# Substitutions in a nanobody against a Nematostella vectensis protein

The target is a fibronectin type-III domain-containing protein from Nematostella vectensis.

Target sequence: MPTASPREPVSLLPPPKPNASIAVVQNGIVLSWNMNLDSVHEQIDNYELFACQDGTEASTPSIMWKKIGVVKALPLPMACTLTQFSSGSCYKFAVRAVDTRAREGPFSDPCVITLKK

Starting nanobody, numbered sequentially along the chain: QVQLVESGGGLAKPGGSLRLSCVATGTIFGIATMGWYRQAPGKDRELVAEIFFLGGTNYADSVKGRFTISRDDAKNAVYLQMSDLKSEDTAVYYCNIRTTVASGGRIRDYDYWGQGTRVTVSS

Predicted complex (target, then binder):
Amino acid sequence: MPTASPREPVSLLPPPKPNASIAVVQNGIVLSWNMNLDSVHEQIDNYELFACQDGTEASTPSIMWKKIGVVKALPLPMACTLTQFSSGSCYKFAVRAVDTRAREGPFSDPCVITLKK
Amino acid sequence: QVQLVESGGGLAKPGGSLRLSCVATGTIFGIATMGWYRQAPGKDRELVAEIFFLGGTNYADSVKGRFTISRDDAKNAVYLQMSDLKSEDTAVYYCNIRTTVASGGRIRDYDYWGQGTRVTVSS
Repeated sequence: MPTASPREPVSLLPPPKPNASIAVVQNGIVLSWNMNLDSVHEQIDNYELFACQDGTEASTPSIMWKKIGVVKALPLPMACTLTQFSSGSCYKFAVRAVDTRAREGPFSDPCVITLKK
Repeated sequence: QVQLVESGGGLAKPGGSLRLSCVATGTIFGIATMGWYRQAPGKDRELVAEIFFLGGTNYADSVKGRFTISRDDAKNAVYLQMSDLKSEDTAVYYCNIRTTVASGGRIRDYDYWGQGTRVTVSS
């Protein structure tokens, strides 16, 4: 129901939470992500990818999640291929978006993968 | 507009050491694999060493045990510590950084090369 003046957002919203997933492929691991973006969101500038290497959620000593890459925003969905891991390790990955106003969105739910020999 | 700047090359004696450095200017997009390649006169460019984002490494057989690759992601830098140098290590050494990204169902490769730094090993 329209009002006397059009309703529109005063400012565009910061990035939403990405949906991330990870899969084993023949030559490595593929980390993929997508987002529900529409015209109410500010344009995305880049995605920040984080990883940690451990067998448990919070047992990593002084090393927490490490930013492993910044990916320029391109048409979604996006993916990166990851190769050459330490043997016998468990890895966790997460992604967040950064908009053109430098606002950081929430992290995706962590993706977990365990690589065995 | 990513530029890779190598340094640390020069003249060394057999058995000596050199440390090569490579620093990227600008923002590297993607998850980077960083490496060093070399090309001796009259030969094809060959991989020397590469290092993956979580620290896995790959070395040419001819340099195993003598060369060590490392990276500093805060500085977008990759290093090659060369020890026990031999005359066969004489070459131009090139820094390489590459990433691969899929977007909208298409694969996009980014492949950056330095201009090279000369290493000469002679008595």

Nothing here is measured in a laboratory: every structure and every effect on binding is a computed prediction.

## Trial 1: F29M

When introduced into this binder, F29M has no appreciable effect on predicted binding. In CDR1, methionine lies against the target's Lys72 as phenylalanine did, so a flexible hydrophobic chain appears able to stand in for the ring. The starting design is retained.

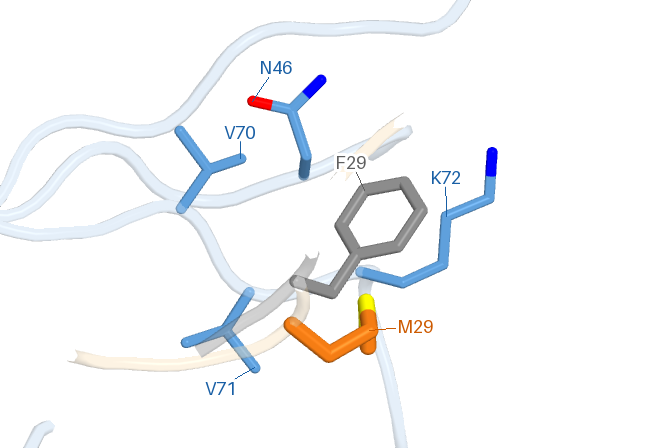
F29M near target Val70, Val71 and Lys72, with the old side chain gray, the new one orange and target residues blue. Each close-up shows one of several predicted models, with close polar atoms joined by dashes; the discussion ignores those that don't recur across predictions.

## Trial 2: F29V, F52N and A102W

Consider F29V, F52N and A102W together. They leave predicted binding about the same. The short Val29 only grazes target Lys72, while Asn52 in CDR2 adds hydrogen bonds to the target backbone at Thr83 and Gln84. In CDR3, Trp102 extends the contact with target Ala79 to Cys80 and Thr81. Gains and losses may cancel, and none of the substitutions is kept.

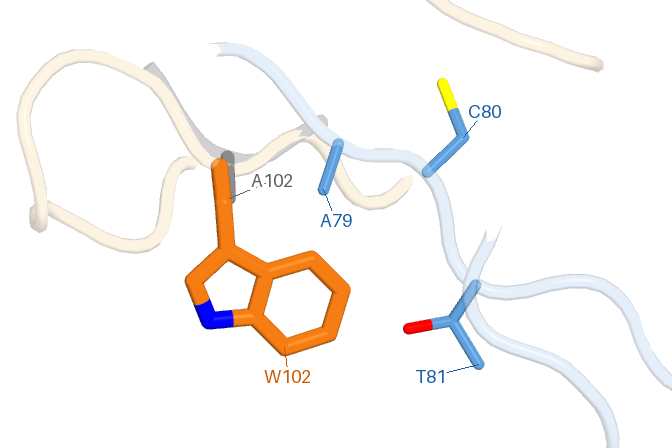
A102W beside target Ala79, Cys80 and Thr81.

## Trial 3: F29V, A102W and S103F

What F29V, A102W and S103F produce is much weaker predicted binding. The binder cannot be placed reliably, so its new contacts are unknown. Since F29V and A102W were tolerated alongside F52N, suspicion falls on replacing CDR3's small Ser103, which hydrogen-bonds to the backbone of target Pro75. This trial does not isolate that change, and the set is discarded.

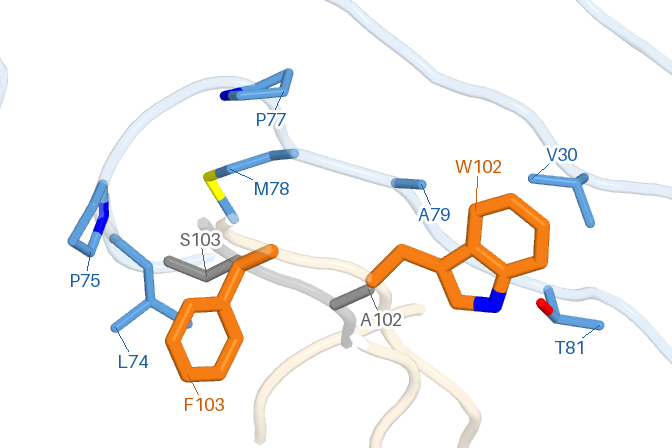
A102W and S103F with target Leu74, Pro75, Pro77, Met78 and Ala79.

## Trial 4: Y110I

For Y110I, the computed result is that binding worsens. Tyr110 in CDR3 only brushes target Leu74, and isoleucine makes no persistent contact. The binder's Ala102 also stops packing against target Ala79. So little direct contact hardly explains the decline; the ring may help support the loop. Tyrosine stays.

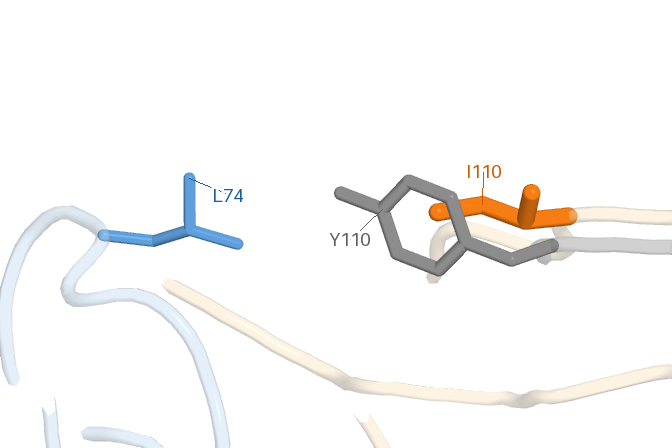
Y110I near target Leu74.

## Trial 5: I31V

Introducing I31V improves predicted binding. Ile31 in CDR1 meets a hydrophobic patch formed by target Leu49, Ile68, Cys80 and Leu82. Valine, shorter by one carbon, keeps only Ile68 and Leu82. Lost contacts do not explain a gain, but a smaller side chain may let the surrounding loop settle more comfortably. The I31V variant becomes the best design so far.

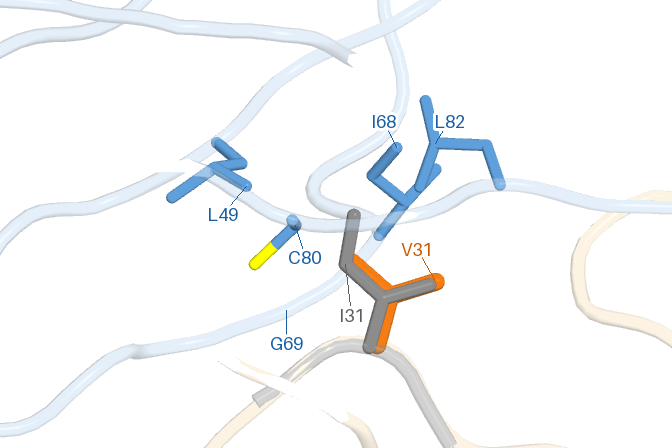
I31V among target Leu49, Ile68, Cys80 and Leu82.

## Trial 6: F29L, T57V and S103V

Take F29L, T57V and S103V next. Together they hurt predicted binding. In the best design so far, Phe29 spans target Val70, Val71 and Lys72, whereas leucine reaches only Lys72. Val57 in CDR2 loses threonine's backbone hydrogen bond to target Gln84, and the binder's 103 and 104 positions both lose their bonds to target Pro75. Any of these losses could contribute, and all three substitutions are dropped.

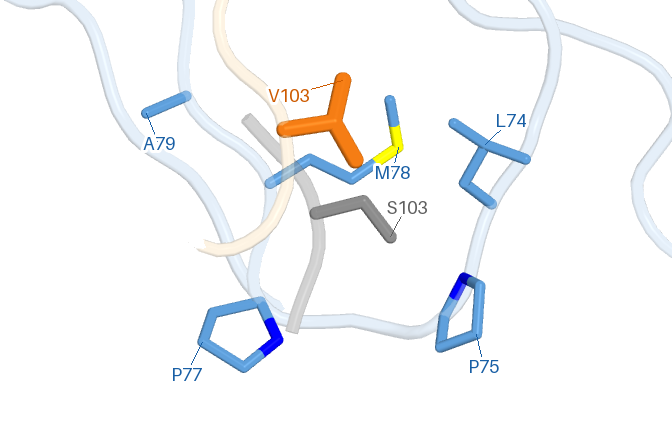
S103V beside target Leu74, Pro75 and Met78.

## Trial 7: G30L, N58R and S103A

What G30L, N58R and S103A yield is weaker predicted binding. Leu30 in CDR1 touches target Gly69 but lacks glycine's backbone hydrogen bond to target Val70. Arg58 in CDR2 gives up a marginal contact with target Gln84. Ala103 still nestles against the target but has no hydroxyl to bond with its Pro75. The cause cannot be assigned to one substitution, and none is kept.

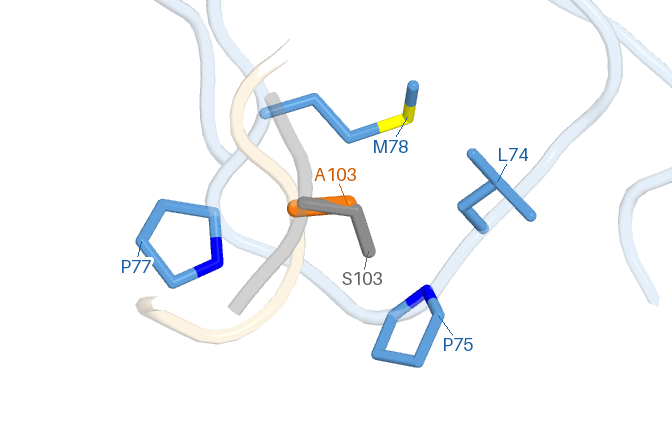
S103A beside target Leu74, Pro75, Pro77 and Met78.

## Trial 8: N58L

With N58L, predicted binding holds. Asparagine and leucine alike only skim target Gln84, which suggests that this position is too peripheral here for polarity to matter much. Asn58 is retained.

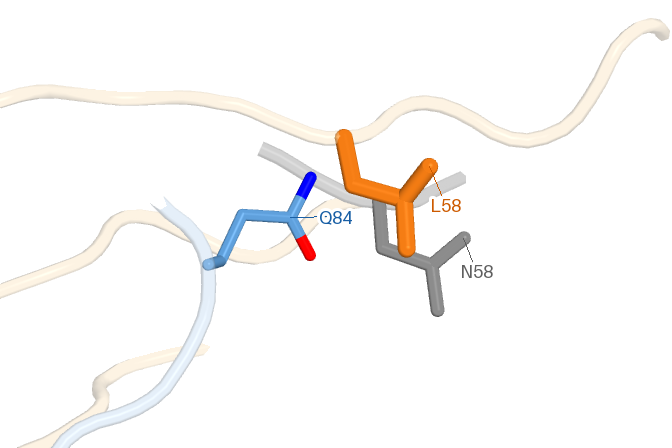
N58L near target Gln84.

## Trial 9: T100W

When introduced into CDR3, T100W impairs predicted binding. Threonine lightly touches the target strand from Ala79 to Thr81. Tryptophan presses against Cys80 and Thr81 and makes a backbone hydrogen bond to Thr81. These added contacts do not account for the decline, although the bulky ring may be awkward to accommodate. The substitution is discarded.

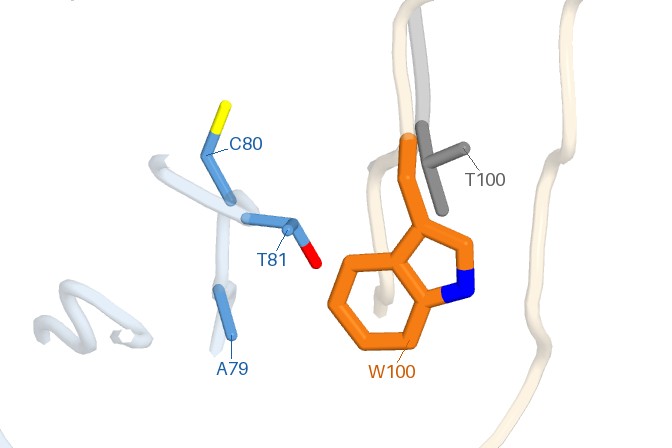
T100W beside target Ala79, Cys80 and Thr81.

## Trial 10: G30L

Now consider G30L alone. It hurts predicted binding. This time the backbone hydrogen bond to target Val70 survives and leucine adds contact with target Gly69, but the binder's Val101 loses target Val71, as it also does in trial 7. Glycine may permit a close approach or a backbone shape that a side chain disturbs. Gly30 stays.

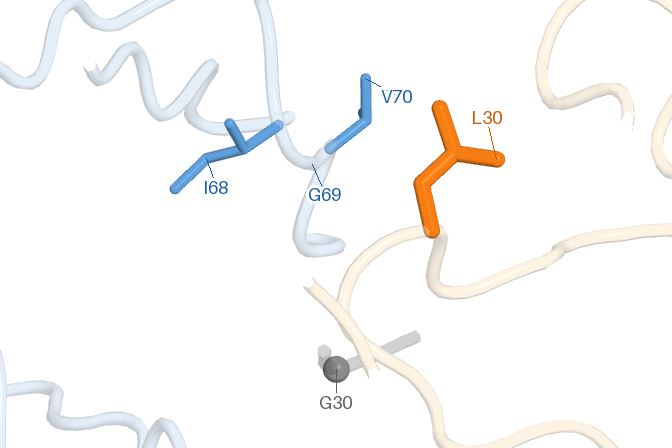
G30L near target Ile68, Gly69 and Val70, with the old binder laid onto the new pose.

## Trial 11: S103R

What S103R produces is far weaker predicted binding. Arginine keeps a hydrogen bond to the backbone of target Pro75, yet the binder's Gly104 loses its backbone bonds to target Pro75 and Pro77, and the binder's Arg108 leaves target Leu74. The binder's Arg71 also approaches target Lys66, a like charge. The long side chain seems to displace CDR3 from the target loop, and serine is retained.

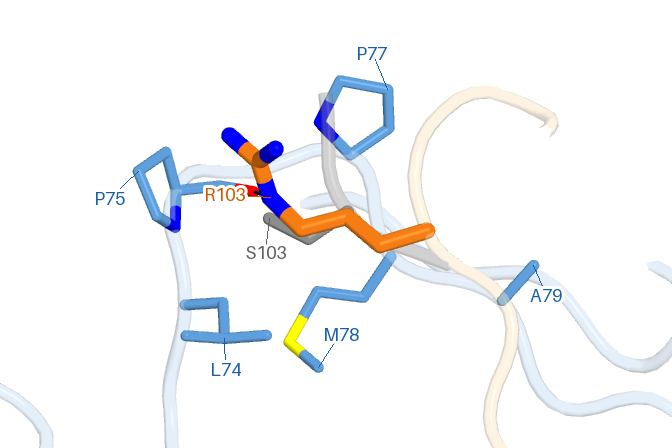
S103R beside target Leu74, Pro75, Pro77 and Met78.

## Trial 12: G30M, V31F and F53Y

For G30M, V31F and F53Y together, predicted binding worsens. Met30 lies along target Lys67 to Gly69 without the backbone bond to Val70, and Phe31 spreads more widely over the hydrophobic patch. In CDR2, Phe53 touches target Ile68, Leu82, Phe85 and Phe93, but tyrosine keeps only Ile68. Crowding or a hydroxyl in nonpolar surroundings could be responsible; the trial cannot separate them. The set is dropped.

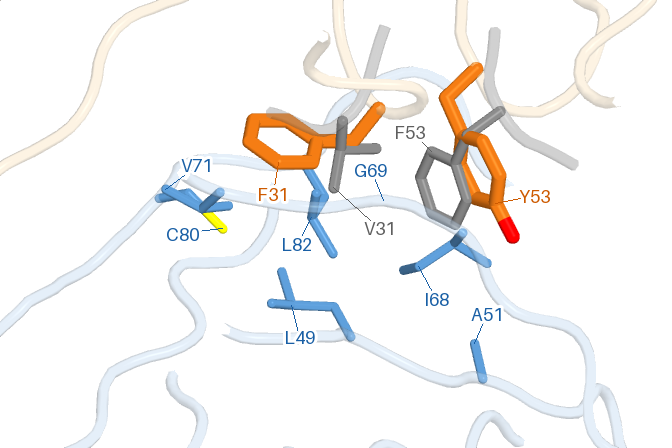
V31F and F53Y among target Leu49, Ile68, Val71, Cys80 and Leu82.

## Trial 13: F52W

Introducing F52W has little effect on predicted binding. The larger ring keeps target Gln84 and trades Thr83 for Phe85. This target loop appears to accept either aromatic residue, so Phe52 remains for this step.

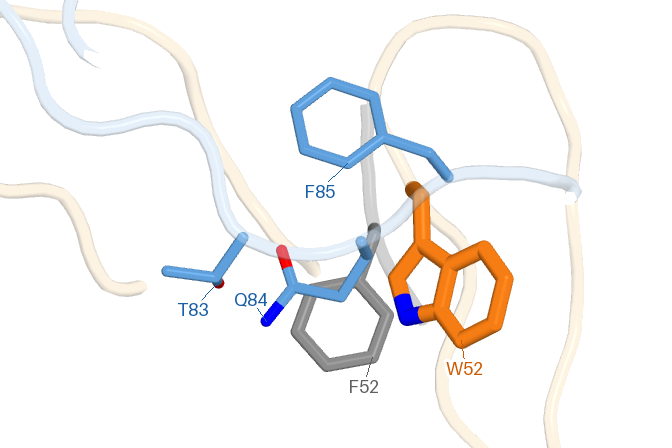
F52W beside target Thr83, Gln84 and Phe85.

## Trial 14: T100V

Next comes T100V. It leaves predicted binding essentially unchanged. Valine rests against target Thr81 and forms a backbone hydrogen bond with it. Since valine resembles threonine in shape, and tryptophan fared worse, compactness seems to matter more here than the hydroxyl. Threonine stays.

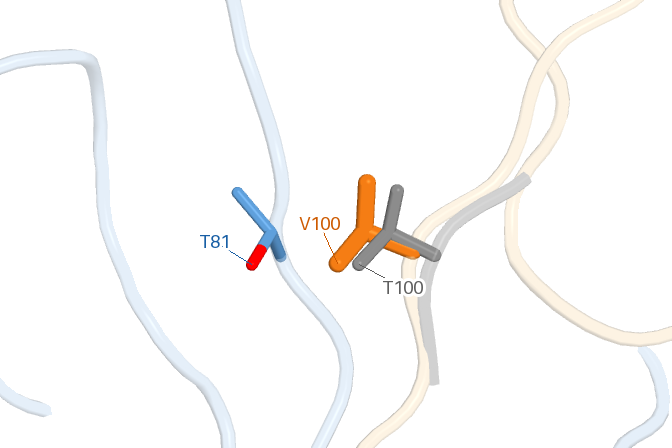
T100V beside target Thr81.

## Trial 15: S103V

What S103V alone produces is much weaker predicted binding. Valine keeps target Leu74 but loses Met78 and the hydrogen bond to Pro75. The binder's Gly104 again loses its bonds to target Pro75 and Pro77, and its Val101 leaves target Val71. Together with the arginine result, this suggests that serine's small size and hydroxyl jointly seat the loop. Ser103 is retained.

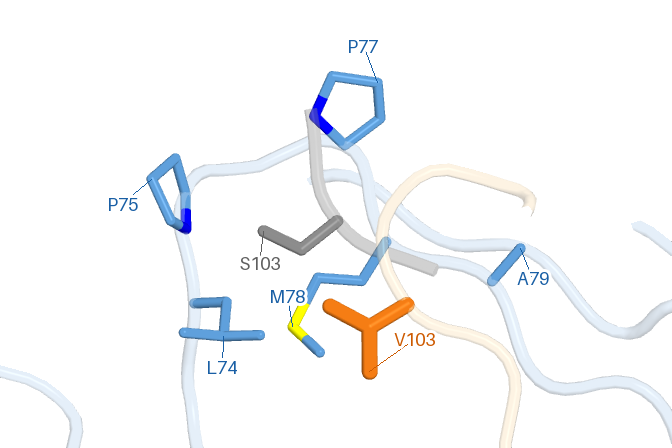
S103V with target Leu74, Pro75, Pro77, Met78 and Ala79.

## Trial 16: F29W

With F29W, predicted binding improves greatly. Tryptophan touches the same target residues as phenylalanine, Val70, Val71 and Lys72, so new partners do not explain the gain. Its broader ring may cover the valines and the aliphatic stem of the lysine more completely. This variant, carrying I31V and F29W, becomes the best design so far.

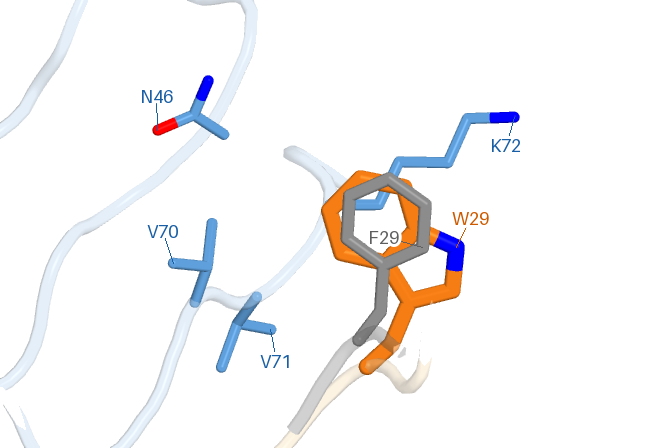
F29W beside target Val70, Val71 and Lys72.

## Trial 17: R98G

When introduced into CDR3, R98G has no clear effect on predicted binding. Neither arginine nor glycine makes lasting contact with the target, which is consistent with a side chain outside the interface. The substitution is not kept.

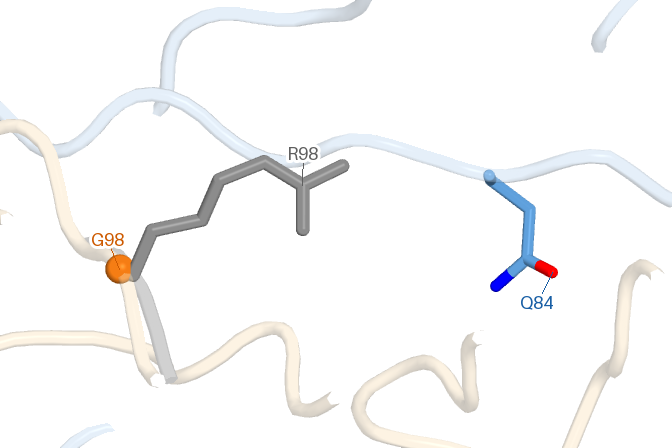
R98G shown with target Gln84.

## Trial 18: F52Q, V101L and G104R

Consider F52Q, V101L and G104R. Together they help predicted binding. Gln52 keeps target Gln84 and exchanges Thr83 for Phe85, which the binder's Glu50 and Asn58 now also touch. The longer Leu101 adds target Cys80 to Val71. Arg104 keeps glycine's backbone bond to target Pro77, rests against Pro75 instead of bonding to it, and hydrogen-bonds to the backbone of Leu76.

Fuller coverage of the hydrophobic surface may underlie the gain, but no single substitution can be credited. All three are carried forward.

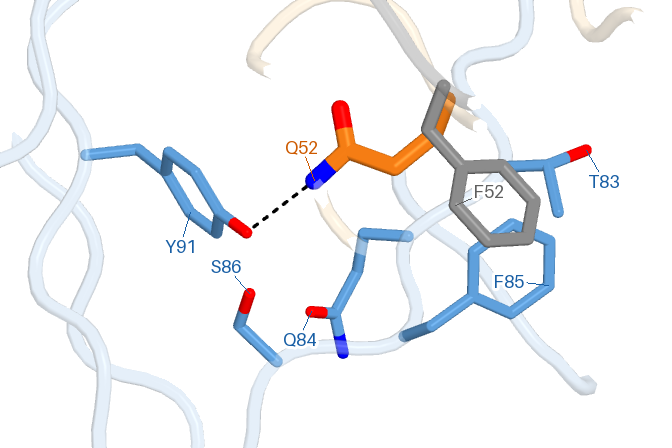
F52Q beside target Thr83, Gln84 and Phe85.

## The resulting design

The best design overall carries F29W, I31V, F52Q, V101L and G104R. It has a confidently modelled interface and is predicted to bind far better than the starting nanobody.

Final sequence: QVQLVESGGGLAKPGGSLRLSCVATGTIWGVATMGWYRQAPGKDRELVAEIQFLGGTNYADSVKGRFTISRDDAKNAVYLQMSDLKSEDTAVYYCNIRTTLASRGRIRDYDYWGQGTRVTVSS

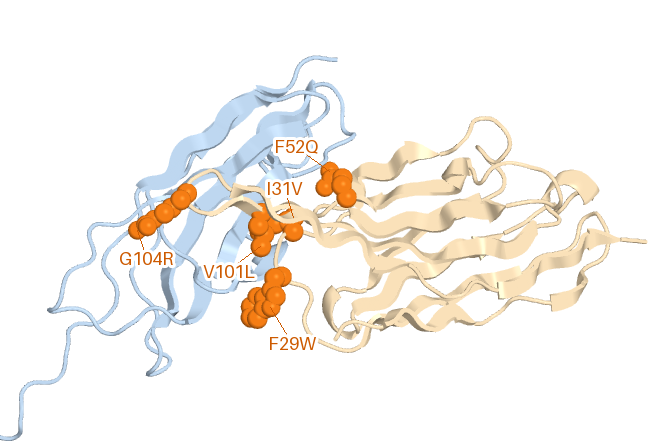
The final complex, with the target pale blue, the binder pale orange and the side chains that differ from the start as orange spheres.

## What this target wants from a binder

The predictions favor hydrophobic side chains sized to their sites. In CDR1, they prefer a broad tryptophan at 29 over target Val70 to Lys72, glycine at 30, and a compact valine at 31 against target Ile68 and Leu82. In CDR2, Phe53 and Leu54 cover the nonpolar surface around target Tyr91, while position 52 accepts aromatic or polar residues. The framework's Asp73 supplies a salt bridge to target Lys66, though its importance is untested.

In CDR3, the predictions favor backbone hydrogen bonds along the target, from binder Thr100 to Thr81, Ala102 to Ala79 and Arg104 to Pro77, with Leu101 resting on target Val71 and Cys80. Ser103 appears especially important for seating the loop at target Leu74 and Pro75, as every design that replaces it fares worse.

The predictions argue against replacing Ser103, adding a side chain at binder position 30, placing a bulky ring at 100, or exchanging Tyr110 for isoleucine. They favor a close fit with intact backbone pairing over simply touching more of the target.